The target was a YbaK/aminoacyl-tRNA synthetase-associated domain-containing protein from the Microgenomates group: MNPQTIKQYIKNKNLDVEFFEHRDIDALTTNGAVLATGAKPENILKVLLFIDNGGNKAIAVIQGSRKVDTKKIPGLKKPDLASPDQVKKFLNGQIGGLAPIALPDGIKKIIDKGILELDFVYGSGGSRYTSIKLNPKIILEQPNCMIMDIAKE

The starting design was a 66-residue minibinder: GKVMEDYEPLTEEDYEEIKRILRGFFKKNGLSEAALDAFMEHIRKNAKNFKEAVELFQKFRKKVKQ

Predicted structure:
Amino acid sequence: MNPQTIKQYIKNKNLDVEFFEHRDIDALTTNGAVLATGAKPENILKVLLFIDNGGNKAIAVIQGSRKVDTKKIPGLKKPDLASPDQVKKFLNGQIGGLAPIALPDGIKKIIDKGILELDFVYGSGGSRYTSIKLNPKIILEQPNCMIMDIAKE
Amino acid sequence: GKVMEDYEPLTEEDYEEIKRILRGFFKKNGLSEAALDAFMEHIRKNAKNFKEAVELFQKFRKKVKQ
């Protein structure tokens, strides 16, 4: 995924999603995304790939102000956060540049329930230098989504 | 990374992280390293925390046209 694929996905599905460029403000981290968007950390999303030893995969979507409890991810046994090479291999993306939309249909998406309480959220626009602003319910229009409580206390 | 607290005083490590994040923006818009240093000094003098630093940057950003 990259900025062009995200823009094309928004257009093709006629989504109510705003896309914008950061003018080289690097949003690798939540702090960078806050500076890039002006949004609060709780409105910033992280998109994380987890893989276990059996090769089972899950994509977690959670607020930047929170952390994933990997024990709560269903169907994976002791999963690890994917390496940069695995993110490129399986998502054709980079860490800090994974959008919450246009994700592979065949990988399950675990949406932390906390994001659905928000009127809008910000995610990557397919690079560390682009963002999207969207109602979080748009994420649920993708195949293979489930809503769960996956945050650490 | 550590997510900076909205209402806590900024540490020297926080200022250095903000500077690193903003350097690309300054360079992209033809602003010098001296301009970045001046802006970081403006943050030090006028922002009590990360929330205020973000607000100062958003105002500055609007004045910098592409």

The site on the target combined a helical patch, including N31, G32, V34 and L35, with neighboring loops carrying R23, D24, I25 and G38. The binder met it with its N-terminal loop and its first and third helices. All structures and outcomes here came from a prediction model rather than experiments, and real binding may differ.

The first mutant combined I21→N, K28→F and F57→I. Binder I21 had rested on target N31, G32 and L35, K28 on target D24, and F57 on target I25 and L35. Predicted affinity was far lower, and no reliable pose emerged. Weakened hydrophobic packing was a plausible cause, though the three mutations could not be separated.

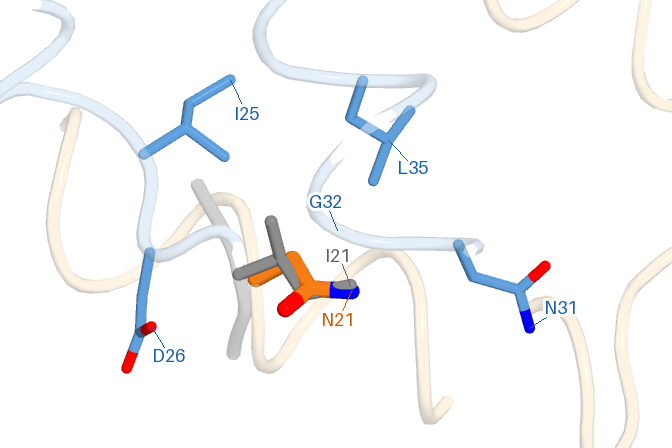
I21→N near target I25, N31, G32 and L35, with the old side chain in gray, the new one in orange and target residues in blue. These views use one predicted model apiece and draw its polar contacts as dashes; a bond that most other predictions lack is treated as absent in the text.

L22→F enlarged a helix 1 residue that leaned on target L35. The result was a much poorer predicted binder, which could not be placed with confidence. The ring may have been too bulky for the space.

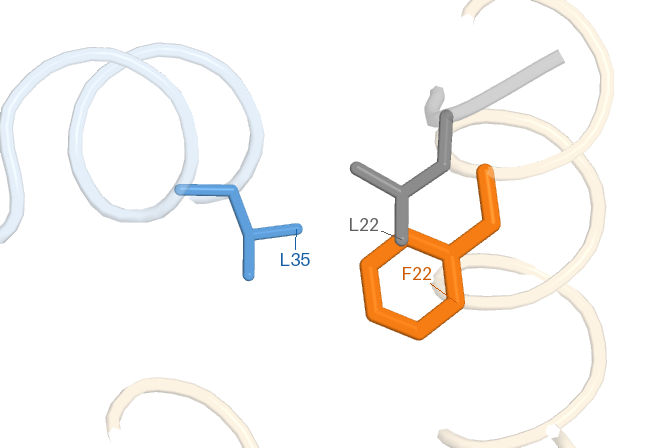
L22→F beside target L35.

I18→D put an acid in place of another helix 1 contact with target L35. It was computed to be strongly unfavorable. The aspartate only grazed target N31 and L35, and binder K2 and V3 lost their contacts. A charge in a hydrophobic position probably disturbed the surrounding packing.

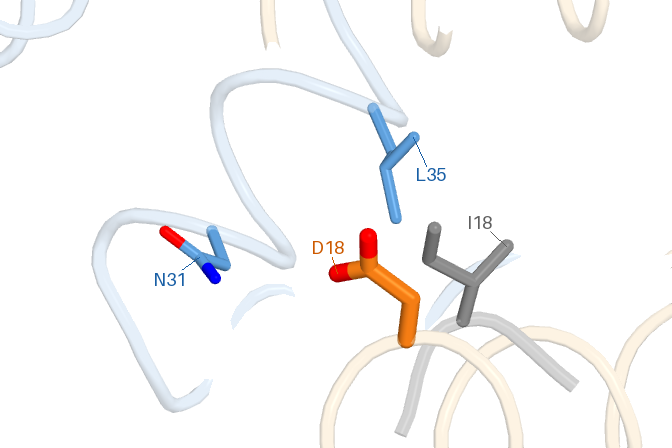
I18→D with target N31 and L35.

Next came M4→I, I21→N and Q58→R. Binder M4 had touched target N31, I21 had covered target N31, G32 and L35, and Q58 had lain against target G38 while hydrogen bonding to the L35 backbone. This mutant was expected to be a far weaker binder. The new isoleucine kept the methionine's contacts, but the asparagine reached only target L35 and the arginine lost the hydrogen bond. Suspicion fell on I21→N, shared with the first mutant, though it was never tested alone.

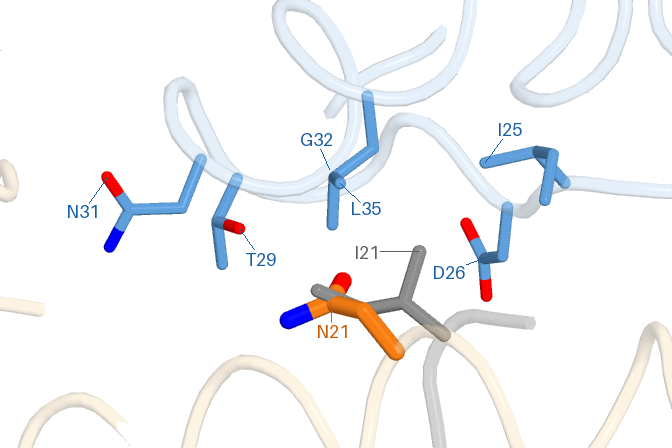
I21→N among target I25, D26, T29, N31, G32 and L35.

G24→E added a side chain to helix 1, where glycine had scarcely reached target D24. Predicted affinity was higher, and this mutant became the current lead. The glutamate packed against target D24 and Y129 and hydrogen bonded to Y129 and the D26 backbone. These contacts apparently outweighed the nearby negative charge of target D26. Glutamate also favors a helix more than glycine does, which may have helped.

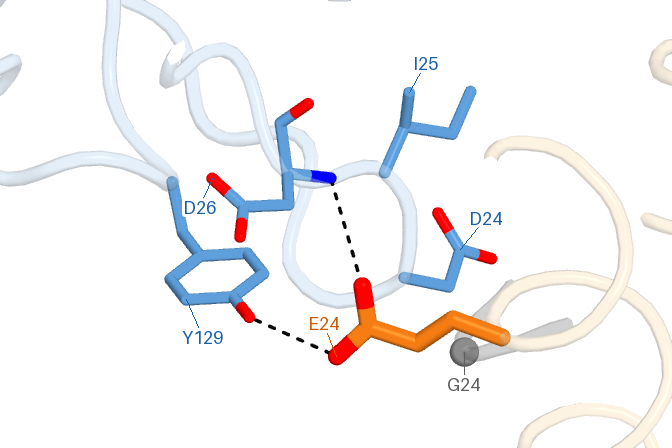
G24→E with target D24, I25, D26 and Y129.

On that background came M4→I, D6→S and Q58→M. Binder M4 and Q58 still touched target N31 and L35/G38 respectively, while D6 sat on target P41, close to the like-charged E42. The trio was predicted to improve binding and was carried into the current lead. The isoleucine preserved the contacts with target N31, the serine only brushed the target, and the methionine stayed on target G38 without the hydrogen bond. Binder R61 gained a salt bridge to target D24. Relief of charge repulsion at position 6 was one possible explanation.

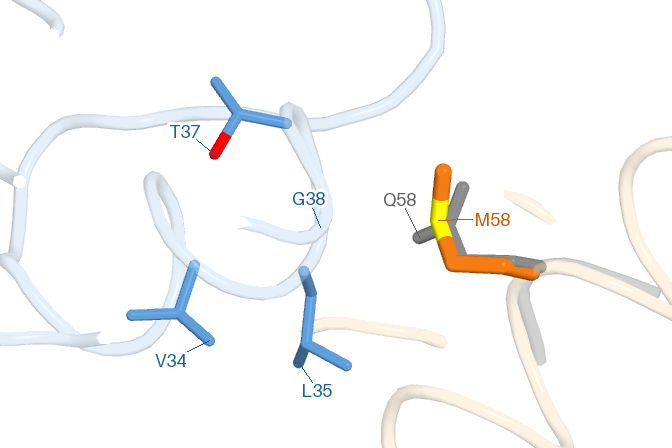
Q58→M near target V34, L35, T37 and G38.

Another mutant carried F25→K, M58→E and R61→F. Binder F25 had packed against target D24 and I25, and M58 against target G38. R61 had bridged to target D24, touched I25 and hydrogen bonded to the A36 backbone. Predicted affinity fell sharply, leaving no trustworthy pose. Losing both the ring at 25 and the arginine's polar contacts could have stripped away the hold on the target's loop.

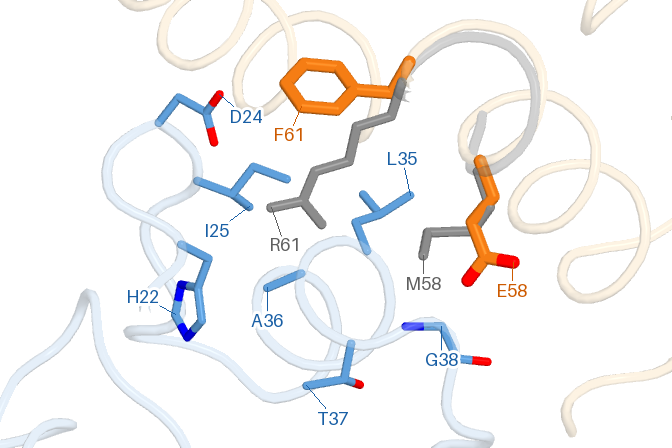
R61→F and M58→E, laid onto the earlier design's pose, near target D24, I25, A36 and G38.

M58→Q restored the original helix 3 residue facing target G38. Predicted binding was essentially unchanged, and the current lead kept methionine. Glutamine recovered its hydrogen bond to the target L35 backbone, while binder R61 lost its salt bridge. This suggested that the earlier trio owed its gain to M4→I, D6→S or both.

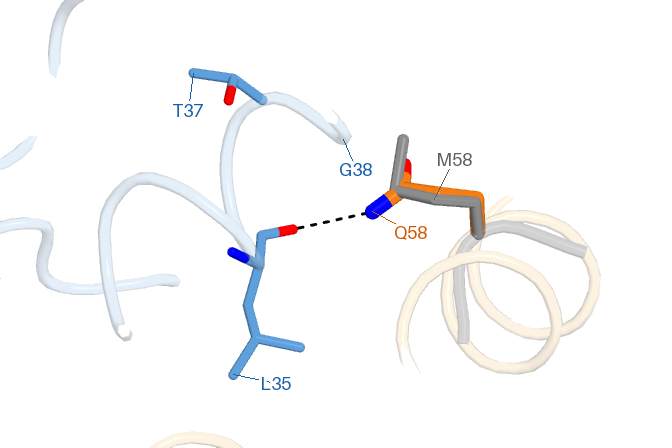
M58→Q with target L35, T37 and G38.

K2→R changed a loop residue that made a backbone hydrogen bond with target N31. The mutation was computed to be about neutral and was not kept. Arginine made the same bond, which presumably did not depend on the choice between two basic side chains.

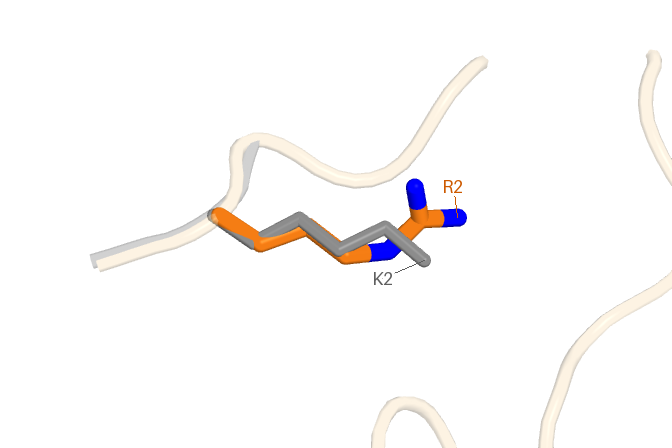
K2→R, with no target residue close enough to be drawn.

F50→Y added a hydroxyl to a helix 3 ring resting on target V34 and L35. It was predicted to impair binding. Tyrosine kept both contacts and even hydrogen bonded to the target N31 backbone, so the contacts alone did not explain the loss. Burying the hydroxyl may have cost more than the bond repaid.

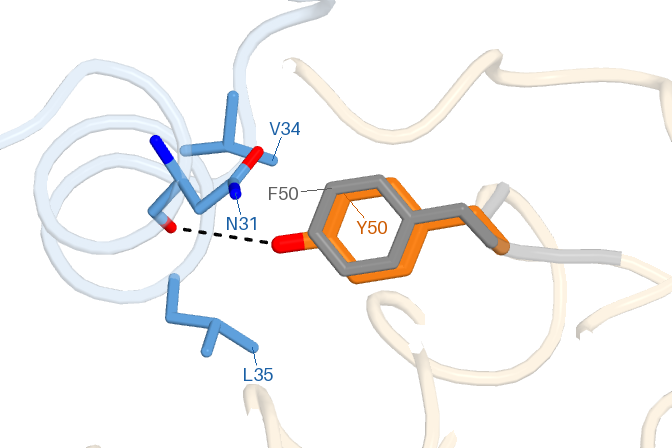
F50→Y against target N31, V34 and L35.

I4→M, E24→V and K65→L were then tried together. Binder I4 had touched target N31, E24 had hydrogen bonded to target Y129 and the D26 backbone, and K65 had formed a salt bridge with target D24. This was a poorer predicted binder. Methionine kept the contacts at position 4, but valine and leucine hardly reached target D24. The lost polar contacts were a likely cause, consistent with the earlier gain from G24→E.

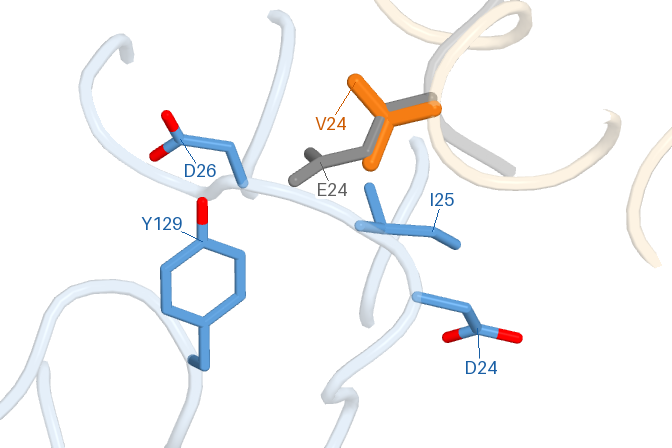
E24→V near target D24, I25, D26 and Y129.

The next mutant had K2→L, I4→L and F57→Y. Binder K2 and I4 had made backbone hydrogen bonds with target N31, and F57 had covered target I25 and L35. It was expected to be a much weaker binder, and its placement was uncertain. A hydroxyl between two hydrophobic residues might have been costly, but the loop mutations could also have contributed.

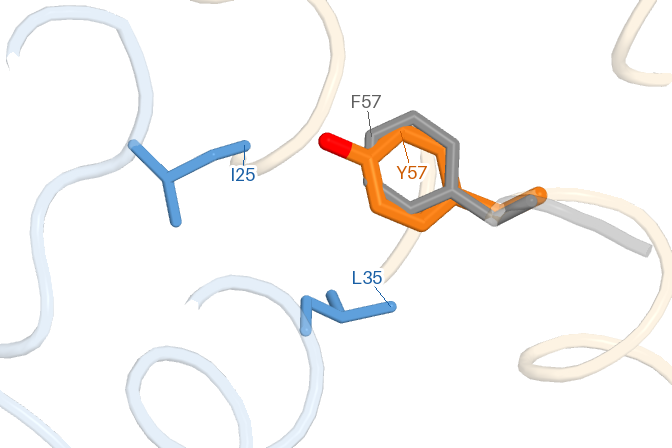
F57→Y with target I25 and L35.

E17→K reversed the charge of a helix 1 residue lying against target N31. Predicted affinity was much lower. The lysine found no stable contact, and binder E24 lost its hydrogen bond to the target D26 backbone. The reversal may have shifted how the whole helix sat.

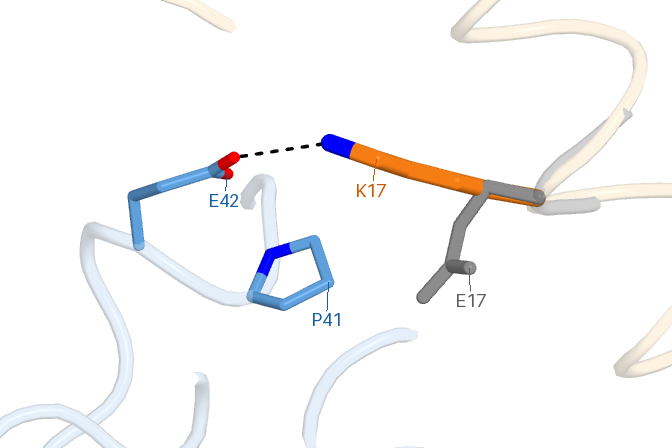
E17→K near target P41 and E42, with the old binder laid onto the new pose.

F25→N replaced the ring that packed against target D24 and I25, at a position whose backbone hydrogen bonded to that of D24. The mutation was computed to be highly unfavorable. Asparagine retained these contacts and added another hydrogen bond to target D24, but a small polar group probably could not replace the ring's broad hydrophobic surface.

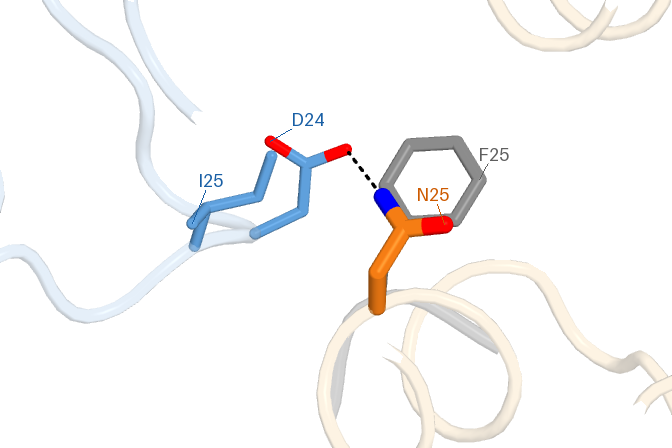
F25→N beside target D24 and I25.

L22→F was also tested on the current lead, where the leucine still touched target L35. Once more it was predicted to impair binding severely. This time a pose was available: the ring reached target L35, but binder V54 lost target V34. The extra bulk may have pushed neighboring residues out of position.

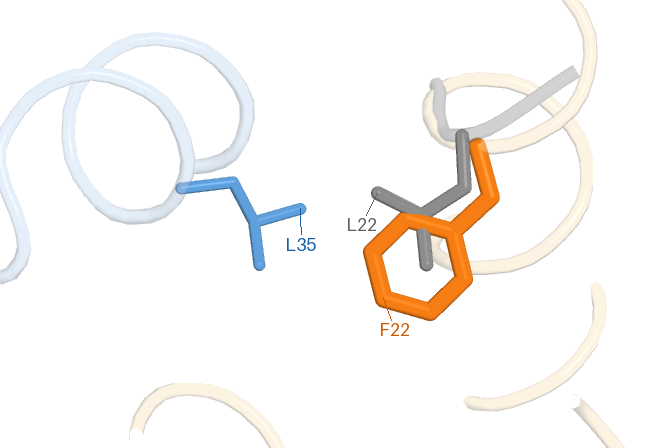
L22→F against target L35.

Another combination was I4→V, I21→M and F57→I. Binder I4 had touched target N31, I21 target N31, G32 and L35, and F57 target I25 and L35. The mutant was a far poorer predicted binder, without a dependable pose. All three replacements were hydrophobic, which suggested that shape mattered as well.

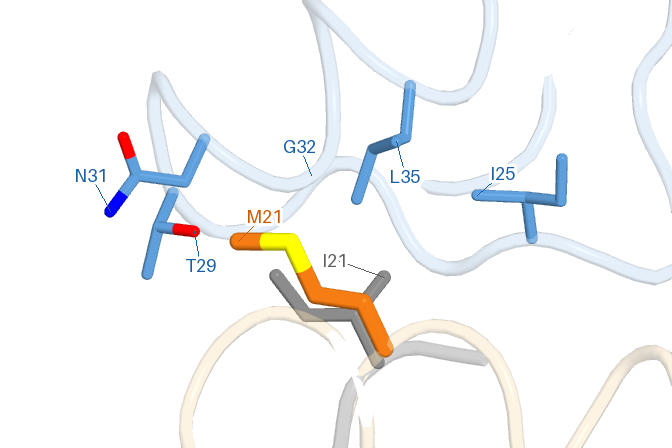
I21→M, laid onto the earlier design's pose, near target I25, N31, G32 and L35.

F57→R put a charged side chain where the ring met target I25 and L35. Predicted affinity dropped steeply. Arginine still touched both, but binder L22 lost target L35, R61 lost target I25, and K65 lost its salt bridge. The charge probably suited this hydrophobic spot poorly and unsettled its neighbors.

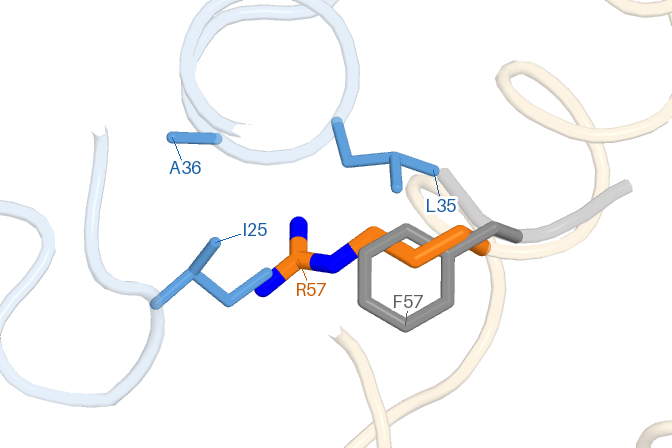
F57→R with target I25, L35 and A36.

The best design overall carried M4→I, D6→S, G24→E and Q58→M. It had a confidently modelled interface and was expected to be a far stronger binder than the starting design: GKVIESYEPLTEEDYEEIKRILREFFKKNGLSEAALDAFMEHIRKNAKNFKEAVELFMKFRKKVKQ

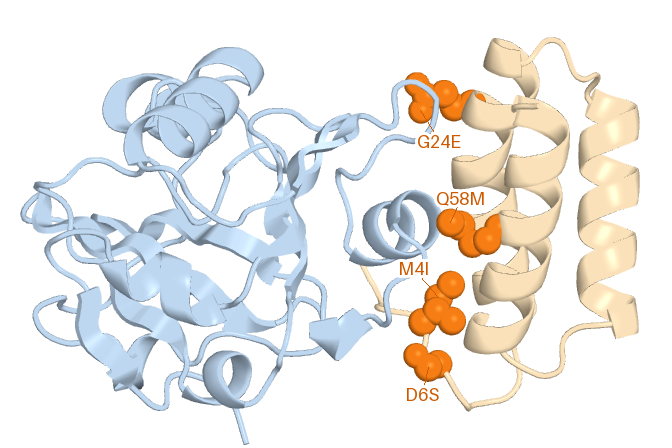
The final complex, with the target in pale blue, the binder in pale orange and side chains that differ from the start as orange spheres.

For this target, the predictions favored a closely fitted hydrophobic center over its I25, V34 and L35. On the binder, that meant leucine at 22 and phenylalanines at 25, 50 and 57. Isoleucine at 21 also appeared important, although it was only changed alongside other residues. Isoleucine at 18 was worth keeping, perhaps for the binder's own packing.

Around that center, the predictions favored glutamate at binder position 24, reaching target Y129 and the D26 backbone, and glutamate over lysine at 17, beside target N31. Binder R61 and K65 paired with target D24, though neither was tested alone. The N-terminal loop held target N31 through backbone hydrogen bonds, with I4 and S6 favored as a pair. Position 2 accepted lysine or arginine, and 58 methionine or glutamine. The changes to avoid were extra bulk at 22, charge at 18 or 57, and polar groups at 25 or 50, even when they offered a new hydrogen bond.